# Nanobody mutations against a SWIM-type domain-containing protein

The target is a SWIM-type domain-containing protein from *Frigoriglobus tundricola*.

Target sequence: MSATFTGVLPARKSSKHSAIQWRPVTDDTHVAGVLTIHTDRASVAYTVSEFPTDWPGRGFLLAKETAGTEPESERYSVFCAAAGPWGDTCDCKGFTYKATCKHVDAVRALVGNAWL

Starting nanobody, numbered sequentially along the chain: QVQLQESGGGLVEAGGSLRLSCLGSGLISSFALMGWFRQAPGKEREFVASIRVRGDSTNYADSVKGRFTISRDNAKNTVYLQMSSLKPEDTAVYYCAGLGLRAYSVWGQGTQVTVSS

Predicted complex (target, then binder):
């Protein structure tokens, strides 16, 4: 058990109360840590894994820590472009419609604080 | 699985123009991003331009801003790179690439662009 880091996501659009917690994991070759995103509706924890990409940038898999019932619908791939945030992607529905989402915002906060 | 094929390369005089095309064997709308990269002999592959497949946001390398334009046509399943004011330093193999879900990436085989002085 290592330290837990906390942060607040920007109030971009309709999300006014988004916060994150990050708990790094050092004894797992696949999982970098656990990210918890707190919104006004829910707190959701994700295991975060980094994977290599050919595009300049870093790829991350966020898998919900749910009771193991919906694995494919509960995983999101986040790409953080080296050129800057305009090139970021997420495969969640929110990002698909709005080109922004809590997953990208959270991962960018982790990267920006060098926690990833 | 979508495959990408570039075309439109060739030899052109400095100051000239070319349009590169990137045709997908399957729907390019399945990618989140598409883009162009280039590699000159003895150099690392470098980013040239990218476009979000949903919406029309684009990004360019500083060395090509104002001279190159990336666009897409979903009906033709094609991404284009319009190159203008070409310089000898633009000489390279140009690769089309797509970044899909779960960070799956696809690369074309490349097309040669040679800019003579």

All structures and effects described here are model predictions, unverified by experiment.

## Trial 1: A103L/S105N

Binder Ala103 and Ser105 lie in CDR3, with no assignable contacts because the starting design cannot be placed reliably. The predicted binding outcome for A103L/S105N is a gain, and the variant becomes the parent sequence. Leu103 packs against target strand residues Gly59 and Ser77, while Asn105 hydrogen-bonds to target Asp54 and Trp55. Either could anchor the loop; this trial does not separate them.

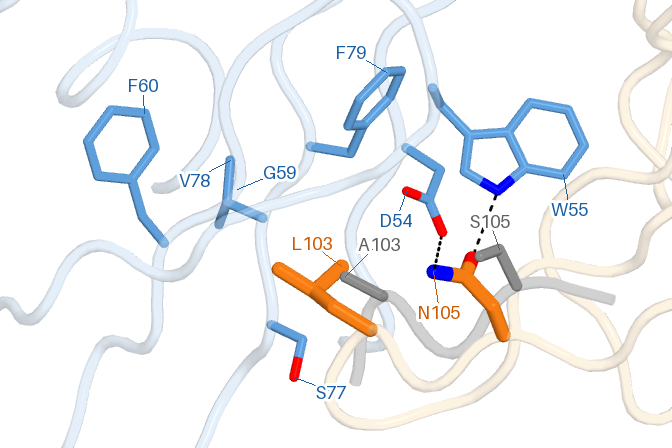
A103L/S105N near target Asp54, Trp55, Gly59 and Ser77, with old side chains gray, new ones orange and target residues blue. Only one of the repeated predictions is pictured each time, with dashes for its possible hydrogen bonds; the text goes by what most predictions agree on, which may be fewer bonds.

## Trial 2: T58Y

Thr58, in CDR2, grazes target Trp86. Predicted binding under T58Y is preserved, and the parent sequence stands. Tyrosine makes equally marginal contact, suggesting that this side chain contributes little.

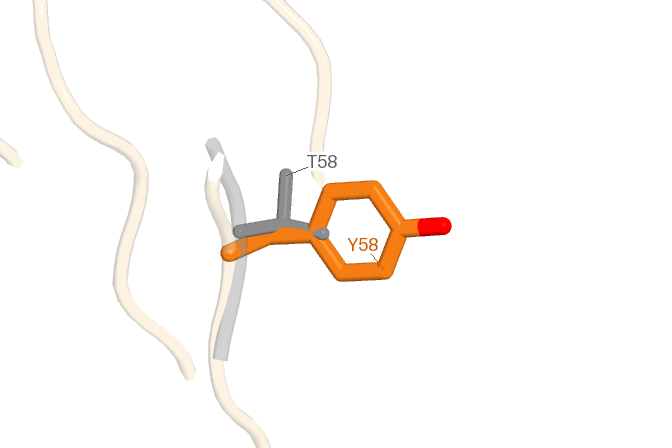
T58Y, with no target residue close enough to draw.

## Trial 3: L33P

Leu33, in CDR1, packs against target Trp55, Phe79 and Thr89. The expected effect of L33P on affinity is detrimental, so leucine stays. The variant has no dependable pose. Proline probably cannot reach across this aromatic patch and may distort the backbone.

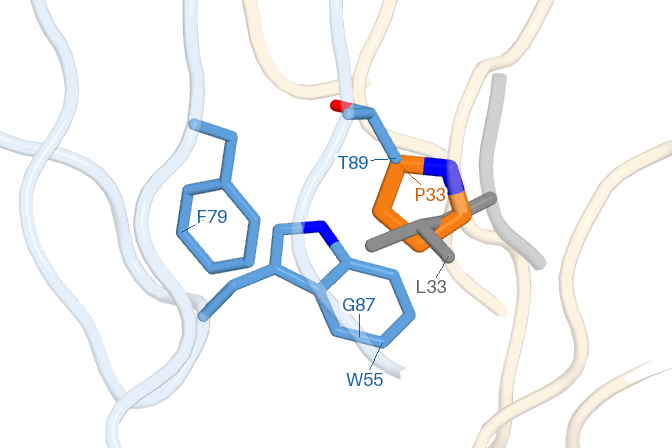
L33P beside target Trp55, Phe79 and Thr89.

## Trial 4: A97Y

Ala97, at the base of CDR3, rests against target Trp55. After A97Y, predicted affinity is much lower, and the mutation is discarded. The binder's placement becomes uncertain, probably because tyrosine overfills the space beside the tryptophan.

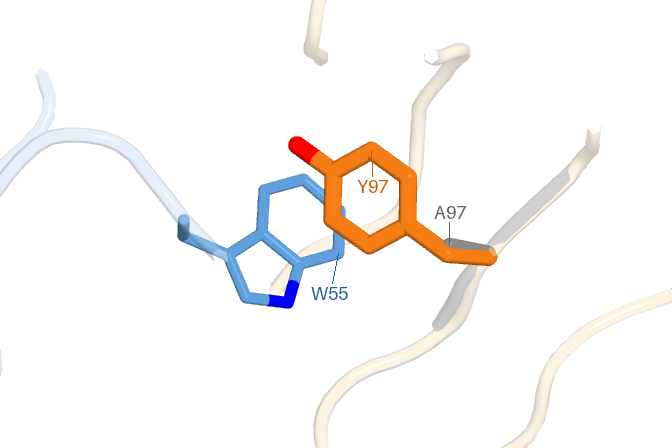
A97Y laid onto the earlier design's pose, with target Trp55.

## Trial 5: A32D

Ala32, in CDR1, contacts target Thr89. Relative to the parent sequence, the computed outcome for A32D is a loss, and alanine is retained. No reliable complex emerges. A carboxylate may be costly to bury here, particularly with target Asp88 and Asp91 in the same loop.

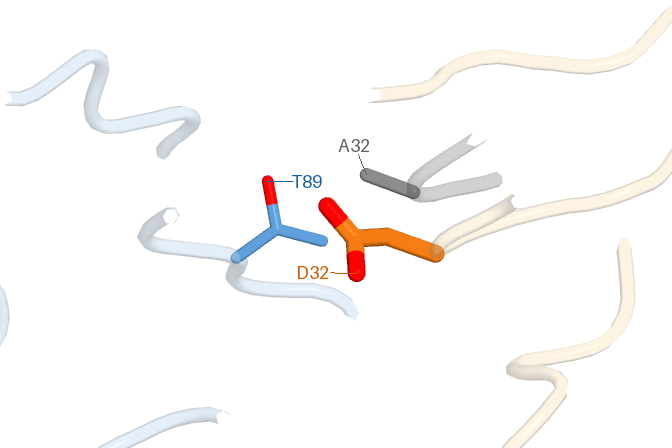
A32D beside target Thr89.

## Trial 6: A32Q

The same binder alanine, against target Thr89, becomes glutamine. Modelled binding under A32Q is essentially unchanged, and the parent sequence is kept. Gln32 still meets Thr89 and hydrogen-bonds to the target Cys90 backbone, but binder Phe37 and Asn105 lose contact with target Asp54, perhaps offsetting that bond. Tolerance of this larger, neutral residue suggests that aspartate's problem is charge.

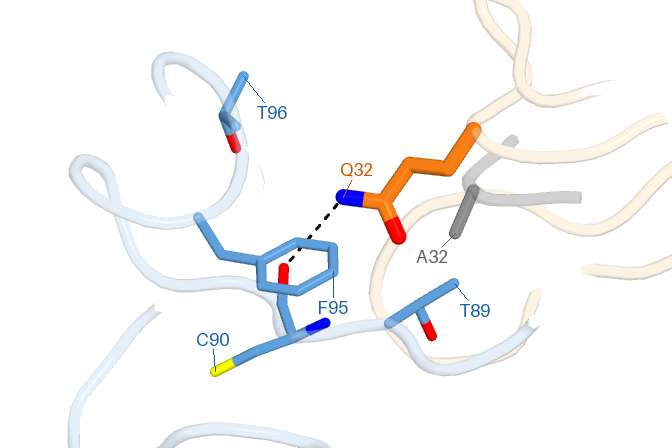
A32Q with target Thr89, Cys90, Phe95 and Thr96.

## Trial 7: R54I

Arg54, in CDR2, lies against target Thr96. The expected effect of R54I on affinity is beneficial, and it joins the parent sequence. Ile54 packs on target Ala99, and binder Arg52 gains contact with target Gly87. A compact hydrophobic group plausibly suits this small surface better than a flexible, charged one.

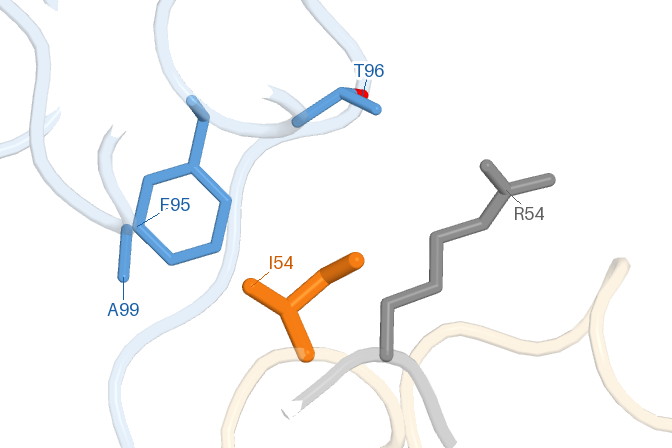
R54I with target Phe95, Thr96 and Ala99.

## Trial 8: L33D

Binder Leu33 bridges target Trp55, Phe79 and Thr89. After L33D, computed affinity is far lower, so leucine remains. The model cannot dock the variant convincingly. Aspartate likely both removes hydrophobic packing and forces a charge against aromatic rings.

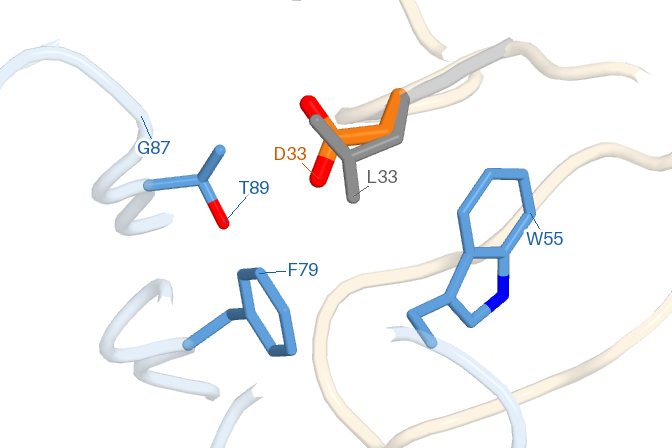
L33D laid onto the earlier design's pose, with target Trp55, Phe79 and Thr89.

## Trial 9: I54L

Binder Ile54 contacts target Ala99. The predicted outcome for I54L is a loss against the parent sequence, which keeps isoleucine. Leu54 meets target Thr96 instead. Binder Arg52 trades target Gly87 for Phe95, and binder Phe47 gains target Trp55. Since the two residues are isomers, shape probably matters, with β-branching seating CDR2 more favorably.

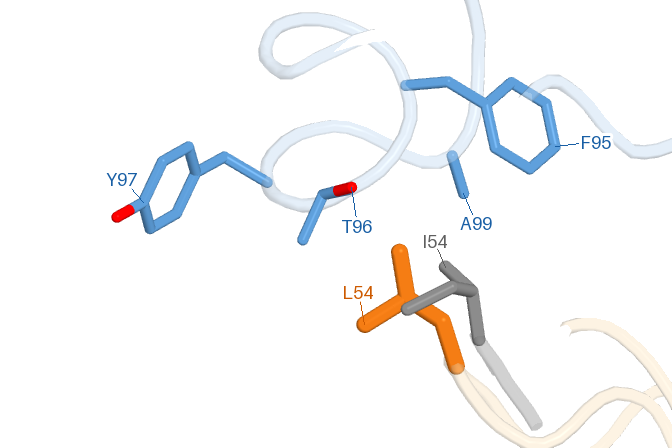
I54L with target Phe95, Thr96, Tyr97 and Ala99.

## Trial 10: N59L

Asn59, in CDR2, only brushes target Pro56 and Ala83. Binding under N59L is predicted to be preserved, and the mutation is not adopted. Leucine packs against both residues, so the contacts do not explain the lack of benefit.

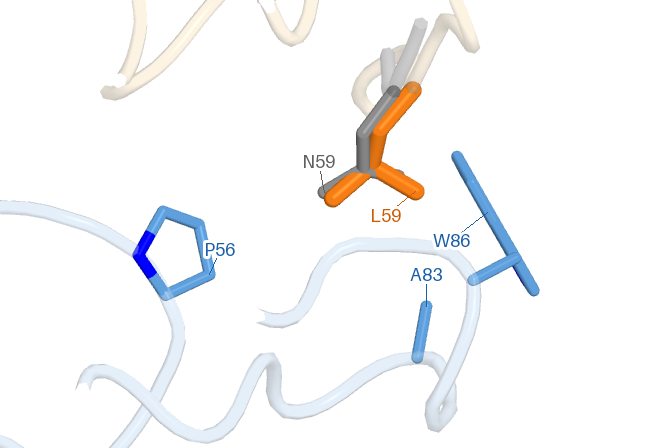
N59L with target Pro56, Ala83 and Trp86.

## Trial 11: R52I

Arg52, in CDR2, hydrogen-bonds to the backbone of target Trp86 and Asp88 and lies along Gly87 and Thr89. The modelled effect of R52I on affinity is detrimental, so arginine stays. Ile52 keeps only the Gly87 contact, and binder Leu33 loses target Thr89. Backbone carbonyls here probably need a hydrogen-bond donor, which an aliphatic side chain cannot supply.

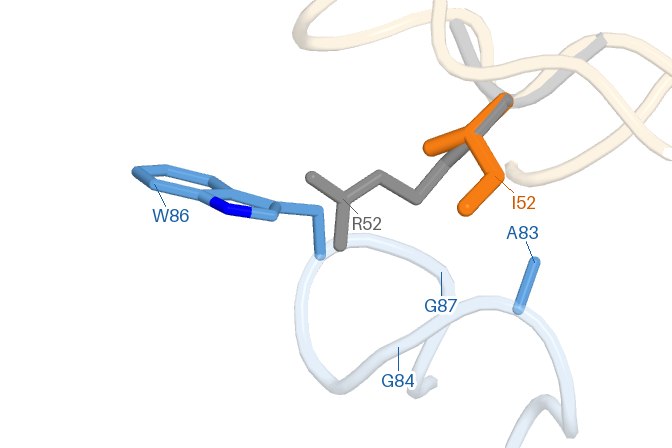
R52I, with the old binder laid onto the new pose, near target Ala83, Trp86 and Gly87.

## Trial 12: N105R

Binder Asn105 hydrogen-bonds to target Asp54 and Trp55. After N105R, expected affinity is much lower, and the mutation is dropped. No trustworthy pose remains. Although its charge complements the aspartate, arginine is probably too long for this site.

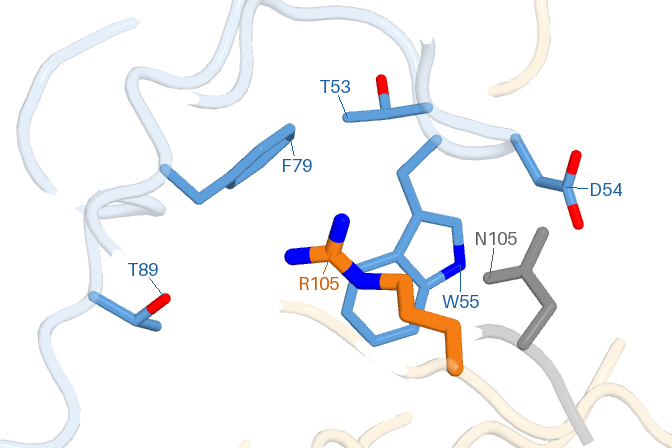
N105R with target Asp54, Trp55, Phe79 and Thr89.

## Trial 13: L101I

Leu101, in CDR3, packs against target Asp91. The computed outcome for L101I is a wash, leaving the parent sequence unchanged. Isoleucine scarcely reaches Asp91, suggesting that this contact matters little.

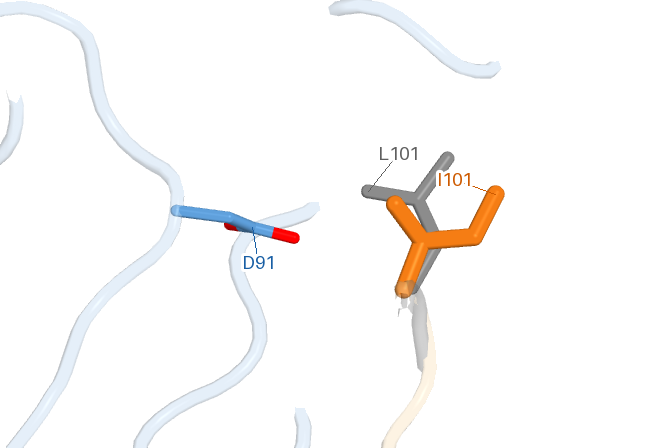
L101I beside target Asp91.

## Trial 14: N105S

Binder Asn105, hydrogen-bonded to target Asp54 and Trp55, reverts to the starting serine. Predicted binding under N105S is improved, and serine enters the parent sequence. It bonds to both partners with a smaller side chain, consistent with a cramped site. This also suggests that Leu103 drove the gain in trial 1, although binder position 54 has since changed.

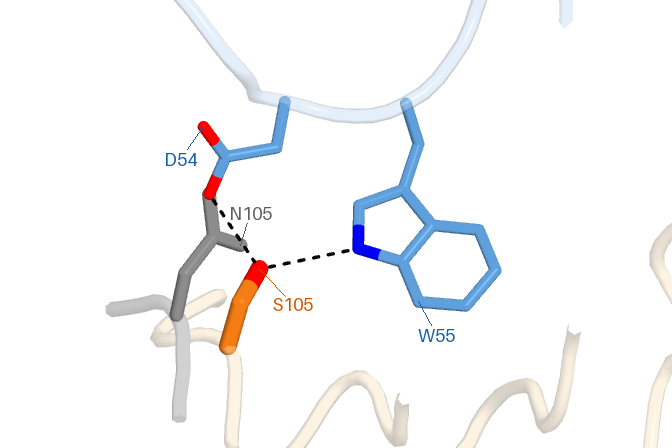
N105S with target Asp54 and Trp55.

## Trial 15: L33F/R102L

Binder Leu33 contacts target Trp55, Phe79 and Thr89, while CDR3 Arg102 sits near the like-charged target Arg75. The expected effect of L33F/R102L on affinity is detrimental, and neither mutation is kept. Phe33 retains leucine's contacts and adds target Gly87; Leu102 skims target Ser77 and Asp91. However, binder Ile54 loses target Ala99, and binder Ser105 loses its bond to target Asp54. The larger ring may displace the binder, but neither mutation can be blamed individually.

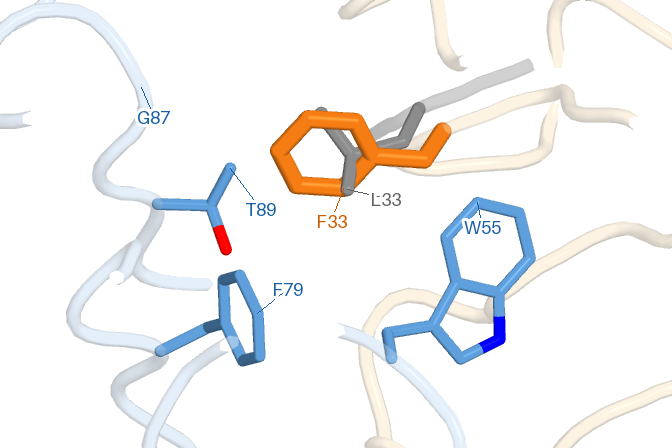
L33F with target Trp55, Phe79, Gly87 and Thr89.

## Trial 16: N59I

In the current parent sequence, Asn59 packs against target Ala83. After N59I, predicted affinity is higher, and the mutation is retained. Ile59 contacts target Ala83 and Trp86, and the backbone of binder Thr58 gains a hydrogen bond to that tryptophan. Leucine gave no benefit in an earlier background, so β-branching may matter more than hydrophobicity alone.

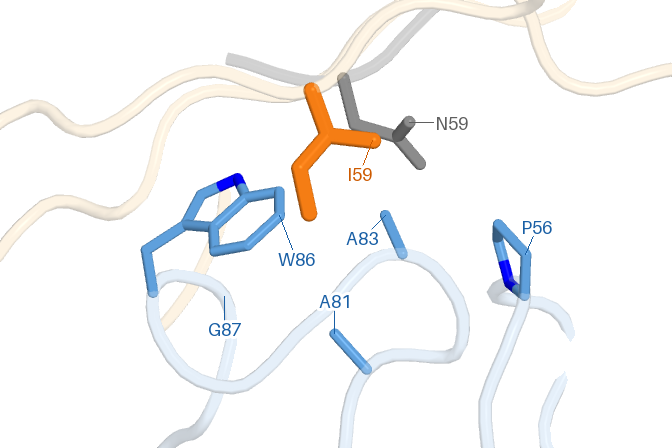
N59I with target Pro56, Ala83, Trp86 and Gly87.

## Final design and target preferences

The best design carries R54I/N59I/A103L. It has a confidently modelled interface and is predicted to bind far better than the start.

Final sequence: QVQLQESGGGLVEAGGSLRLSCLGSGLISSFALMGWFRQAPGKEREFVASIRVIGDSTIYADSVKGRFTISRDNAKNTVYLQMSSLKPEDTAVYYCAGLGLRLYSVWGQGTQVTVSS

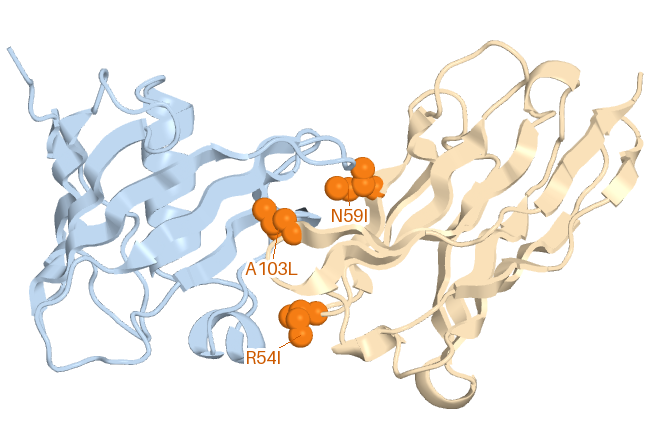
The final complex, with the target pale blue, the binder pale orange and side chains that differ from the start as orange spheres.

The predictions favor a close hydrophobic fit around target Trp55 and Phe79. Binder Leu33 and Leu99 contact both, while Phe37, Ser50 and the small Ala97 flank the tryptophan. Nearby, binder Leu103 covers target Gly59 and Ser77, and target Asp54 and Trp55 favor a short polar partner, Ser105.

Along target Trp86 to Thr89, the model favors backbone hydrogen bonds from binder Arg52, supported by Ser57. Isoleucine is the best residue tested at binder positions 54, against target Thr96 and Ala99, and 59, against target Ala83 and Trp86.

The predictions disfavor aspartate at binder positions 32 and 33, proline at 33, isoleucine at 52, leucine at 54, and bulky residues such as tyrosine at 97 or arginine at 105.